Side-chain replacements in a nanobody designed against DNA polymerase beta

The target was a bacterial DNA polymerase beta, or a domain of it: MKEFDTTNNKILDELVRRILKVVKPKRLILFGSAARGEMNSESDLDILVVMPDGIHRRRTAQTIYRSLTGLGMAKDIIVVTETDVKEHGANTSLVLYPALREGKELYYATG

The starting nanobody, numbered sequentially along its chain, was: QVQLQESGGGLVQAGGSLRLSCAASGNIFSYNPMGWYRQAPGKEREFVAAIFISTLTEYADSVKGRFTISRDNAKNTVYLQMNSLKPEDTAVYYCASGGPRYWGQGTQVTVSS

A model of the two together, with the target as the first chain:
């Protein structure tokens, strides 16, 4: 239990460091099974990346995926903007809703 | 739910040092962001320092080089070492967690001339 959580922390630490090297997000949010403490070796890391408005979401996601090459765990990276969160964050039909309610903040911009 | 309790505040002379502690309890993980904010009378609460997963840290420009945030995950405790204190550092200091989402009750720091 504790040993598995320690290994996941190292993977999450490296993931955050790599993402921050290539983009300047407003928030990084872990959601899904990992955020609920239900991770196993077959689980994906579900990461919501909240970016400033004006970025290209798909291109940003591709940049992030490339930076995570070789991390050793499956990743699902969802890039949204601050306006996306404001306009759609309460919509229960979107993946954004459970990520914002149940997710664990890994990073937030301080400025 | 996360509960936060600050301690270590007090009165100190300018140029002095003080270490604040924040004990966290409840449903907390070692990768939860923890941080310190402060609020002087009549001013808005402002960011001071944050520590993220592992040892990734961020500081307000006004405290860089003087303040150090650290955490002890075994104790679920976050520290703010404050050196070279100035009267303008006088404020209530709040511990915060989760983006921040949870706040402590605050501890008073008073720096006299």

All structures and effects on binding described here were computed predictions, and none was measured.

Design 1. The replacement S54N lengthened a small polar residue in the nanobody's CDR2 loop, where Ser54 had formed a hydrogen bond to Asp13 on a target helix. The design ranked about level with the start, and serine was retained. Asn54 preserved the bond and also touched the target's Asn9, to which the nanobody's Tyr31 gained a hydrogen bond. These additions brought no evident benefit, perhaps because polar groups must give up water to pair with each other.

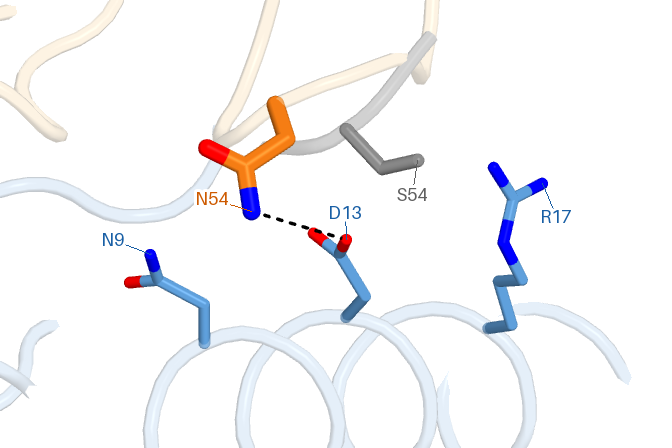
S54N near the target's Asn9, Asp13 and Arg17, with the old side chain in gray, the new one in orange and target residues in blue. Throughout, dashed lines are the polar contacts of just the one model drawn; only those that persist from model to model count as bonds in the text.

Design 2. S54L exchanged the same serine, and its hydrogen bond to the target's Asp13, for a larger nonpolar side chain. Predicted affinity increased, making this the best design so far. Leu54 lay against Asn9, Lys10 and Asp13 of the target helix, while a backbone hydrogen bond maintained the link to Asp13. Polar and charged residues have hydrocarbon portions too, and leucine probably gained by covering them.

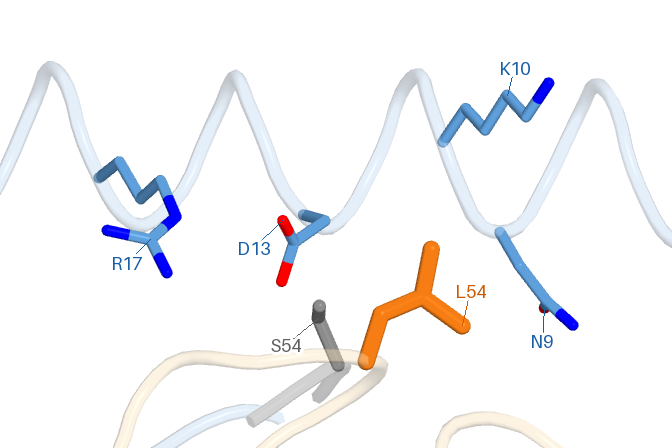
S54L beside the target's Asn9, Lys10, Asp13 and Arg17.

Design 3. With Leu54 carried forward, I53W placed tryptophan at the neighboring CDR2 position. Ile53 had rested against the target helix at Asn9, Leu12, Asp13 and Val16. The design ranked far lower and was dropped. No reliable arrangement of the complex emerged, so the new contacts were unknown. A plausible reading was that the broad indole ring could not fit where isoleucine already met the helix closely.

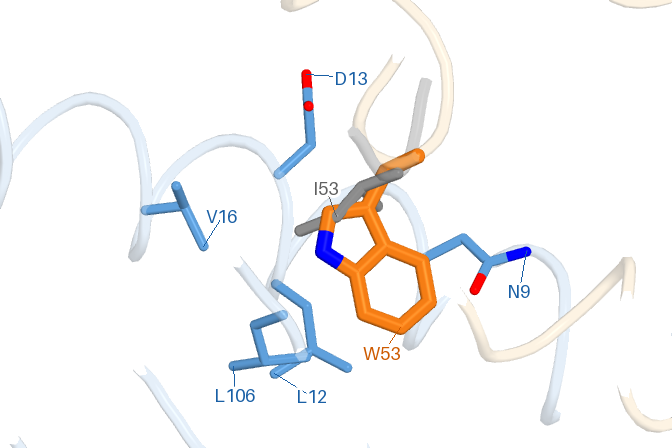
I53W with target residues Asn9, Leu12, Asp13, Val16 and Leu106.

Design 4. L54F put an aromatic ring in place of the leucine that covered the target's Asn9, Lys10 and Asp13. Predicted affinity decreased sharply, and Leu54 stayed. The nanobody could not be placed on the target with confidence. Hydrophobicity alone was apparently insufficient here, and a flat, rigid ring may have followed the helix surface less well than leucine did.

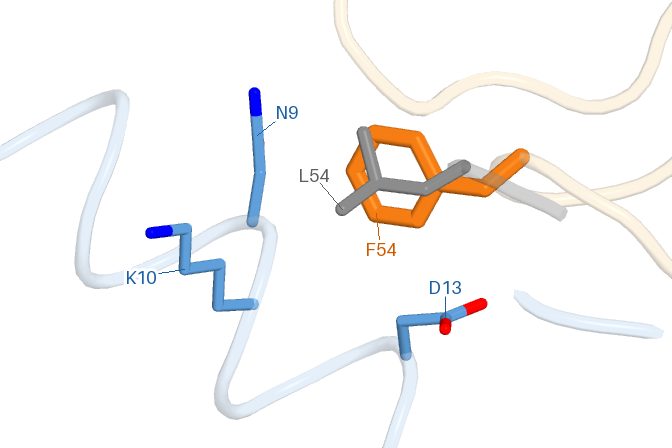
L54F next to Asn9, Lys10 and Asp13 of the target.

Design 5. Further along CDR2, L56F enlarged a residue that touched the target's Leu20, in a helix, and Tyr107, in a strand. This design ranked far lower than the best design so far and was set aside. Its binding geometry was too uncertain to interpret, although the ring may have been too bulky for the space between helix and strand.

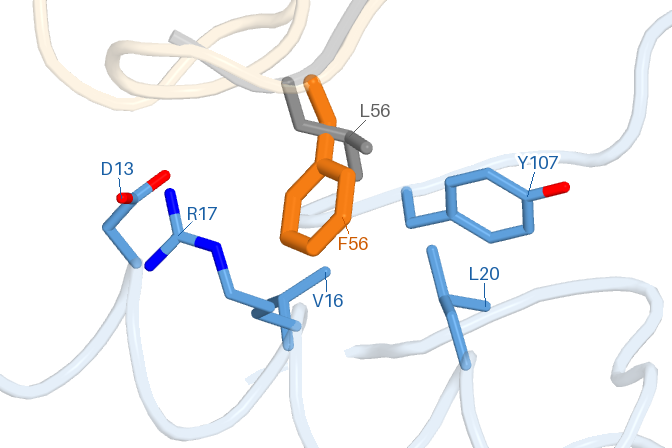
L56F among the target's Asp13, Val16, Arg17, Leu20 and Tyr107.

Design 6. F52L removed the aromatic ring of Phe52, a CDR2 residue that lay against the target's strand residues Tyr107 and Tyr108. A large decrease in predicted affinity followed, and phenylalanine was kept. There was no dependable model of the leucine's contacts. Aromatic rings pack well against one another, and a smaller, forked side chain probably could not reproduce that fit.

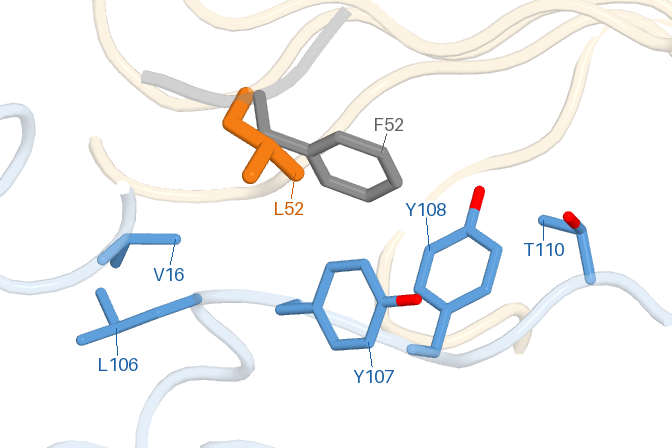
F52L with the target's Val16, Leu106, Tyr107, Tyr108 and Thr110.

Design 7. F52G took away the whole side chain that met the target's Tyr107 and Tyr108. The design ranked far lower and was discarded. It yielded no well-defined complex. Glycine presumably left the tyrosines uncovered, and its backbone freedom may also have loosened CDR2.

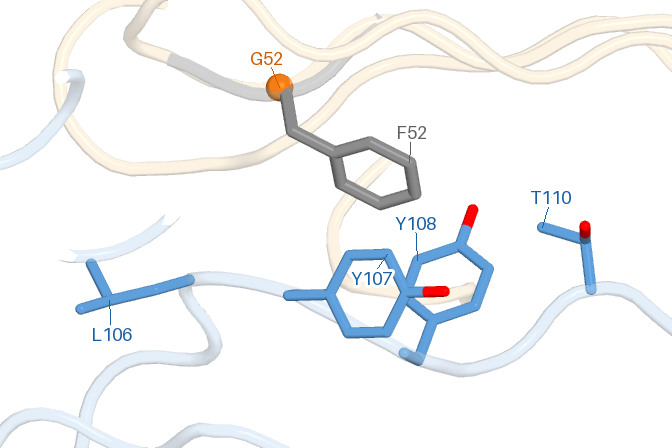
F52G laid onto the earlier design's pose, near the target's Leu106, Tyr107, Tyr108 and Thr110.

Design 8. L56I exchanged the leucine touching the target's Leu20 and Tyr107 for its isomer, which branches at the beta carbon, closer to the backbone. Predicted affinity increased greatly, and the design, carrying Leu54 and Ile56, became the best design so far. Ile56 had a different set of partners, Asp13, Val16 and Arg17 on the target helix, and the nanobody's Thr55 also came into contact with Asp13. Since the side chain's size was unchanged, shape was the likely cause: the earlier branch seemed to settle this part of CDR2 against the helix.

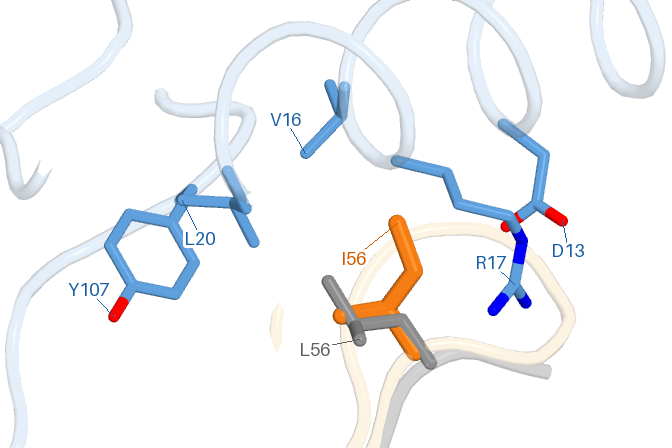
L56I with Asp13, Val16, Arg17, Leu20 and Tyr107 of the target.

Design 9. F52Y added a hydroxyl group to the ring that rested on the target's Tyr107 and Tyr108. The design ranked far lower, so Phe52 remained. The prediction gave no trustworthy placement from which to explain so large an effect. The hydroxyl may have crowded the site, or been buried without a hydrogen-bond partner.

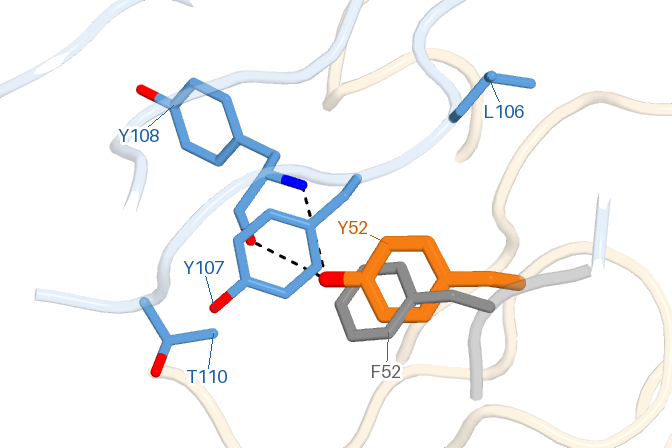
F52Y beside target residues Leu106, Tyr107, Tyr108 and Thr110.

Design 10. I53V shortened Ile53 by one carbon while preserving its beta branch. At this stage the isoleucine touched the target's Leu12, Asp13 and Val16 on the helix and Leu106 on the strand. The design ranked higher, and Val53 joined Leu54 and Ile56 in the best design so far. Valine kept the helix contacts but no longer reached Leu106. The loss of a contact did not itself explain the gain, though the smaller side chain may have sat in a tight space with less strain.

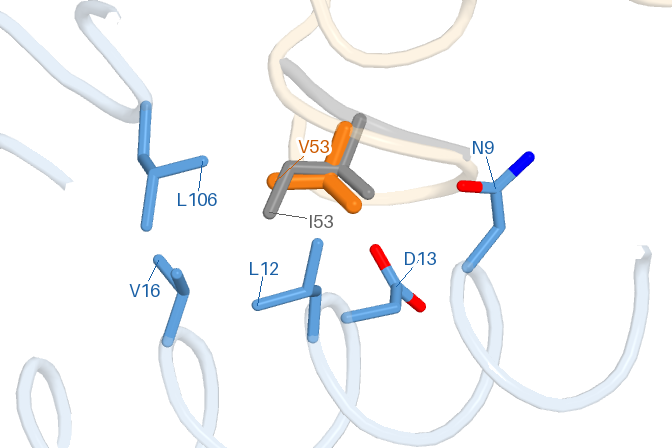
I53V among the target's Asn9, Leu12, Asp13, Val16 and Leu106.

Design 11. I56V shortened Ile56 in the same way, at the point where it met the target's Asp13, Val16 and Arg17. Predicted affinity was essentially unchanged, and isoleucine was retained. Val56 still touched Val16 and Arg17 but not Asp13. Nearby, the nanobody's Phe52 and Val53 both reached the target's Leu106, while Val53 left Val16. These shifts may have offset one another, and the result suggested that the beta branch mattered more than the extra carbon.

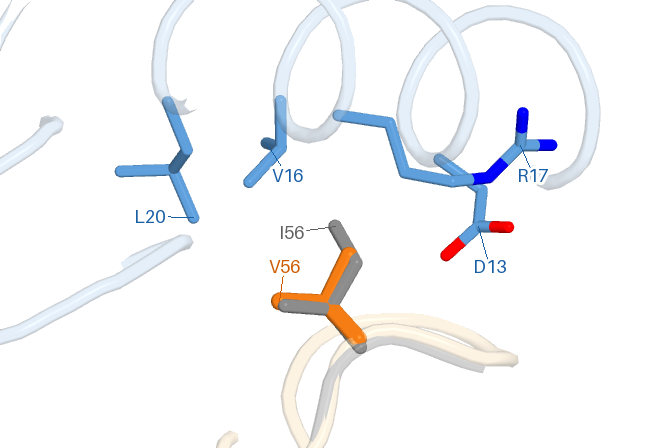
I56V near the target's Asp13, Val16, Arg17 and Leu20.

Design 12. I56L restored the original leucine, now in the presence of Val53, in place of the isoleucine that lay on the target's Asp13, Val16 and Arg17. The design ranked far lower, and Ile56 stayed. Leu56 returned to the target's Leu20 and Tyr107 and gave up the isoleucine's partners. This mirrored design 8 and supported the inference that a beta-branched residue suited position 56, whether position 53 held isoleucine or valine.

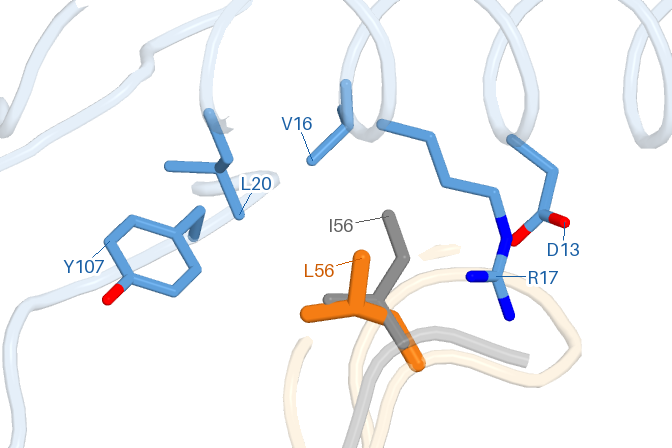
I56L with target residues Asp13, Val16, Arg17, Leu20 and Tyr107.

Design 13. V53Y introduced a phenol ring where valine had touched the target's Leu12, Asp13 and Val16. Predicted affinity decreased, and the replacement was not kept. Tyr53 formed a hydrogen bond to the target's Asn9 and contacted Asn9, Leu12, Asp13 and Leu106, but not Val16. The nanobody's CDR1 loop was affected too: Ser30 lost its hydrogen bond to Asn9, while Tyr31 left the target's Leu12 and Lys104 to touch and hydrogen-bond with Asn9. The large side chain appeared to make its contacts at its neighbors' expense.

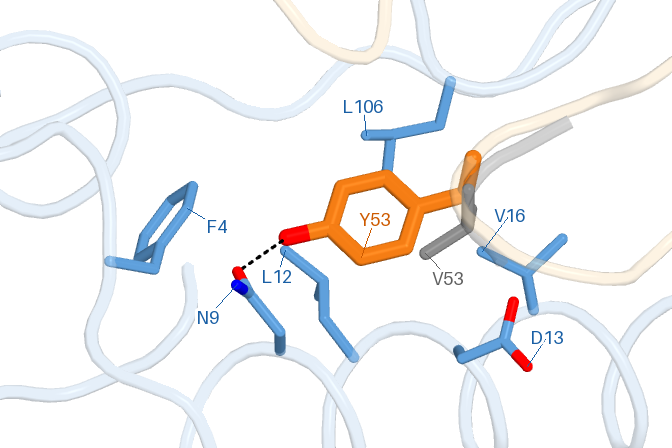
V53Y among Phe4, Asn9, Leu12, Asp13, Val16 and Leu106 of the target.

Design 14. F52M substituted a flexible, sulfur-containing chain for the ring, which by now touched the target's Thr110 as well as Tyr107 and Tyr108. The design ranked lower, leaving Phe52 in place. Met52 stayed against the tyrosines but did not reach Thr110. Methionine can adapt to aromatic surfaces, which may explain why the penalty was milder than with leucine, glycine or tyrosine, although those had been tried in earlier versions of the nanobody.

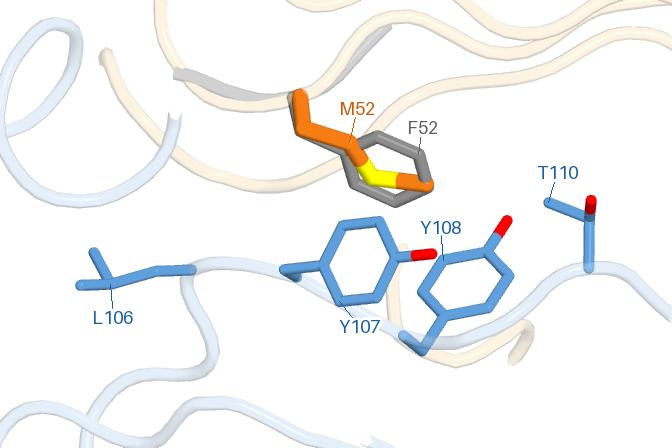
F52M next to the target's Leu106, Tyr107, Tyr108 and Thr110.

Design 15. L54N exchanged the leucine lying over the target's Asn9, Lys10 and Asp13 for a polar residue of similar shape. Predicted affinity decreased, so Leu54 was kept. Asn54 retained the backbone hydrogen bond to Asp13 but lost the leucine's packing, and a new contact between the nanobody's Tyr31 and the target's Asn9 did not compensate. Together with designs 1 and 2, this pointed to nonpolar packing as the source of leucine's advantage.

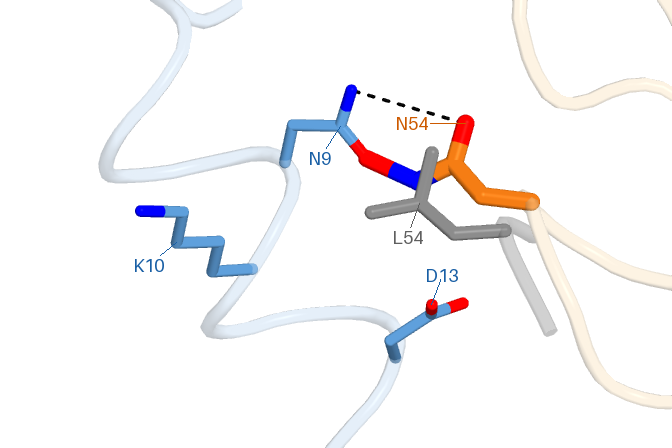
L54N beside the target's Asn9, Lys10 and Asp13.

Design 16. E58S removed a negative charge at the end of CDR2, where Glu58 had lain against the target's Tyr107 and formed hydrogen bonds to it and to the loop residue Thr110. The ranking was about the same, and the best design so far kept its glutamate. Ser58 touched Thr110 and formed a hydrogen bond to it, but no longer met Tyr107. Neither the charge nor the bond to Tyr107 therefore seemed essential.

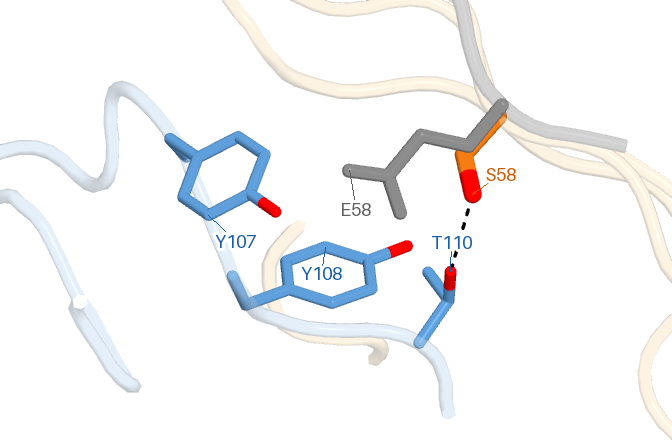
E58S with target residues Tyr107, Tyr108 and Thr110.

The best design overall was design 10, I53V+S54L+L56I, which ranked far higher than the start and had a confidently predicted interface. Its sequence was: QVQLQESGGGLVQAGGSLRLSCAASGNIFSYNPMGWYRQAPGKEREFVAAIFVLTITEYADSVKGRFTISRDNAKNTVYLQMNSLKPEDTAVYYCASGGPRYWGQGTQVTVSS

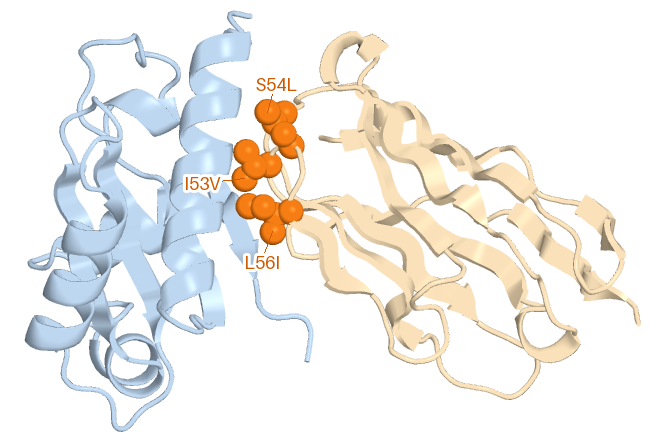
The whole final complex, with the target in pale blue, the nanobody in pale orange and the side chains changed by I53V+S54L+L56I as orange spheres.

The predictions favored a nanobody that laid compact aliphatic side chains of CDR2 along the target helix from Asn9 to Arg17. Position 53 did best with valine, small and beta-branched, against the target's Leu12, Asp13 and Val16. Position 54 did best with leucine, which covered the target's Asn9, Lys10 and Asp13 and outranked both serine and asparagine. Position 56 favored a beta branch, from isoleucine or valine, against the target's Val16 and Arg17. Facing the target's strand residues Tyr107 and Tyr108, position 52 favored phenylalanine over every alternative tried, whereas position 58 accepted either glutamate or serine as a hydrogen-bond partner for the target's Thr110.

The rest of the modelled interface was never varied, so its preferences remained unknown. The nanobody's Thr55 formed hydrogen bonds to the target's Asp13 and Arg17, and its framework residue Phe47 touched Thr110. In CDR1, Ser30 bonded to the target's Asn9, Tyr31 lay on a largely nonpolar target patch including Phe4, Leu12, Leu30 and Leu106, and Phe29 and Pro33 met the target strand.

The predictions argued against aromatic rings at nanobody positions 53, 54 and 56, against leucine at 56, and against even a conservative replacement of Phe52. On this surface they favored side chains of closely matching shape over larger ones.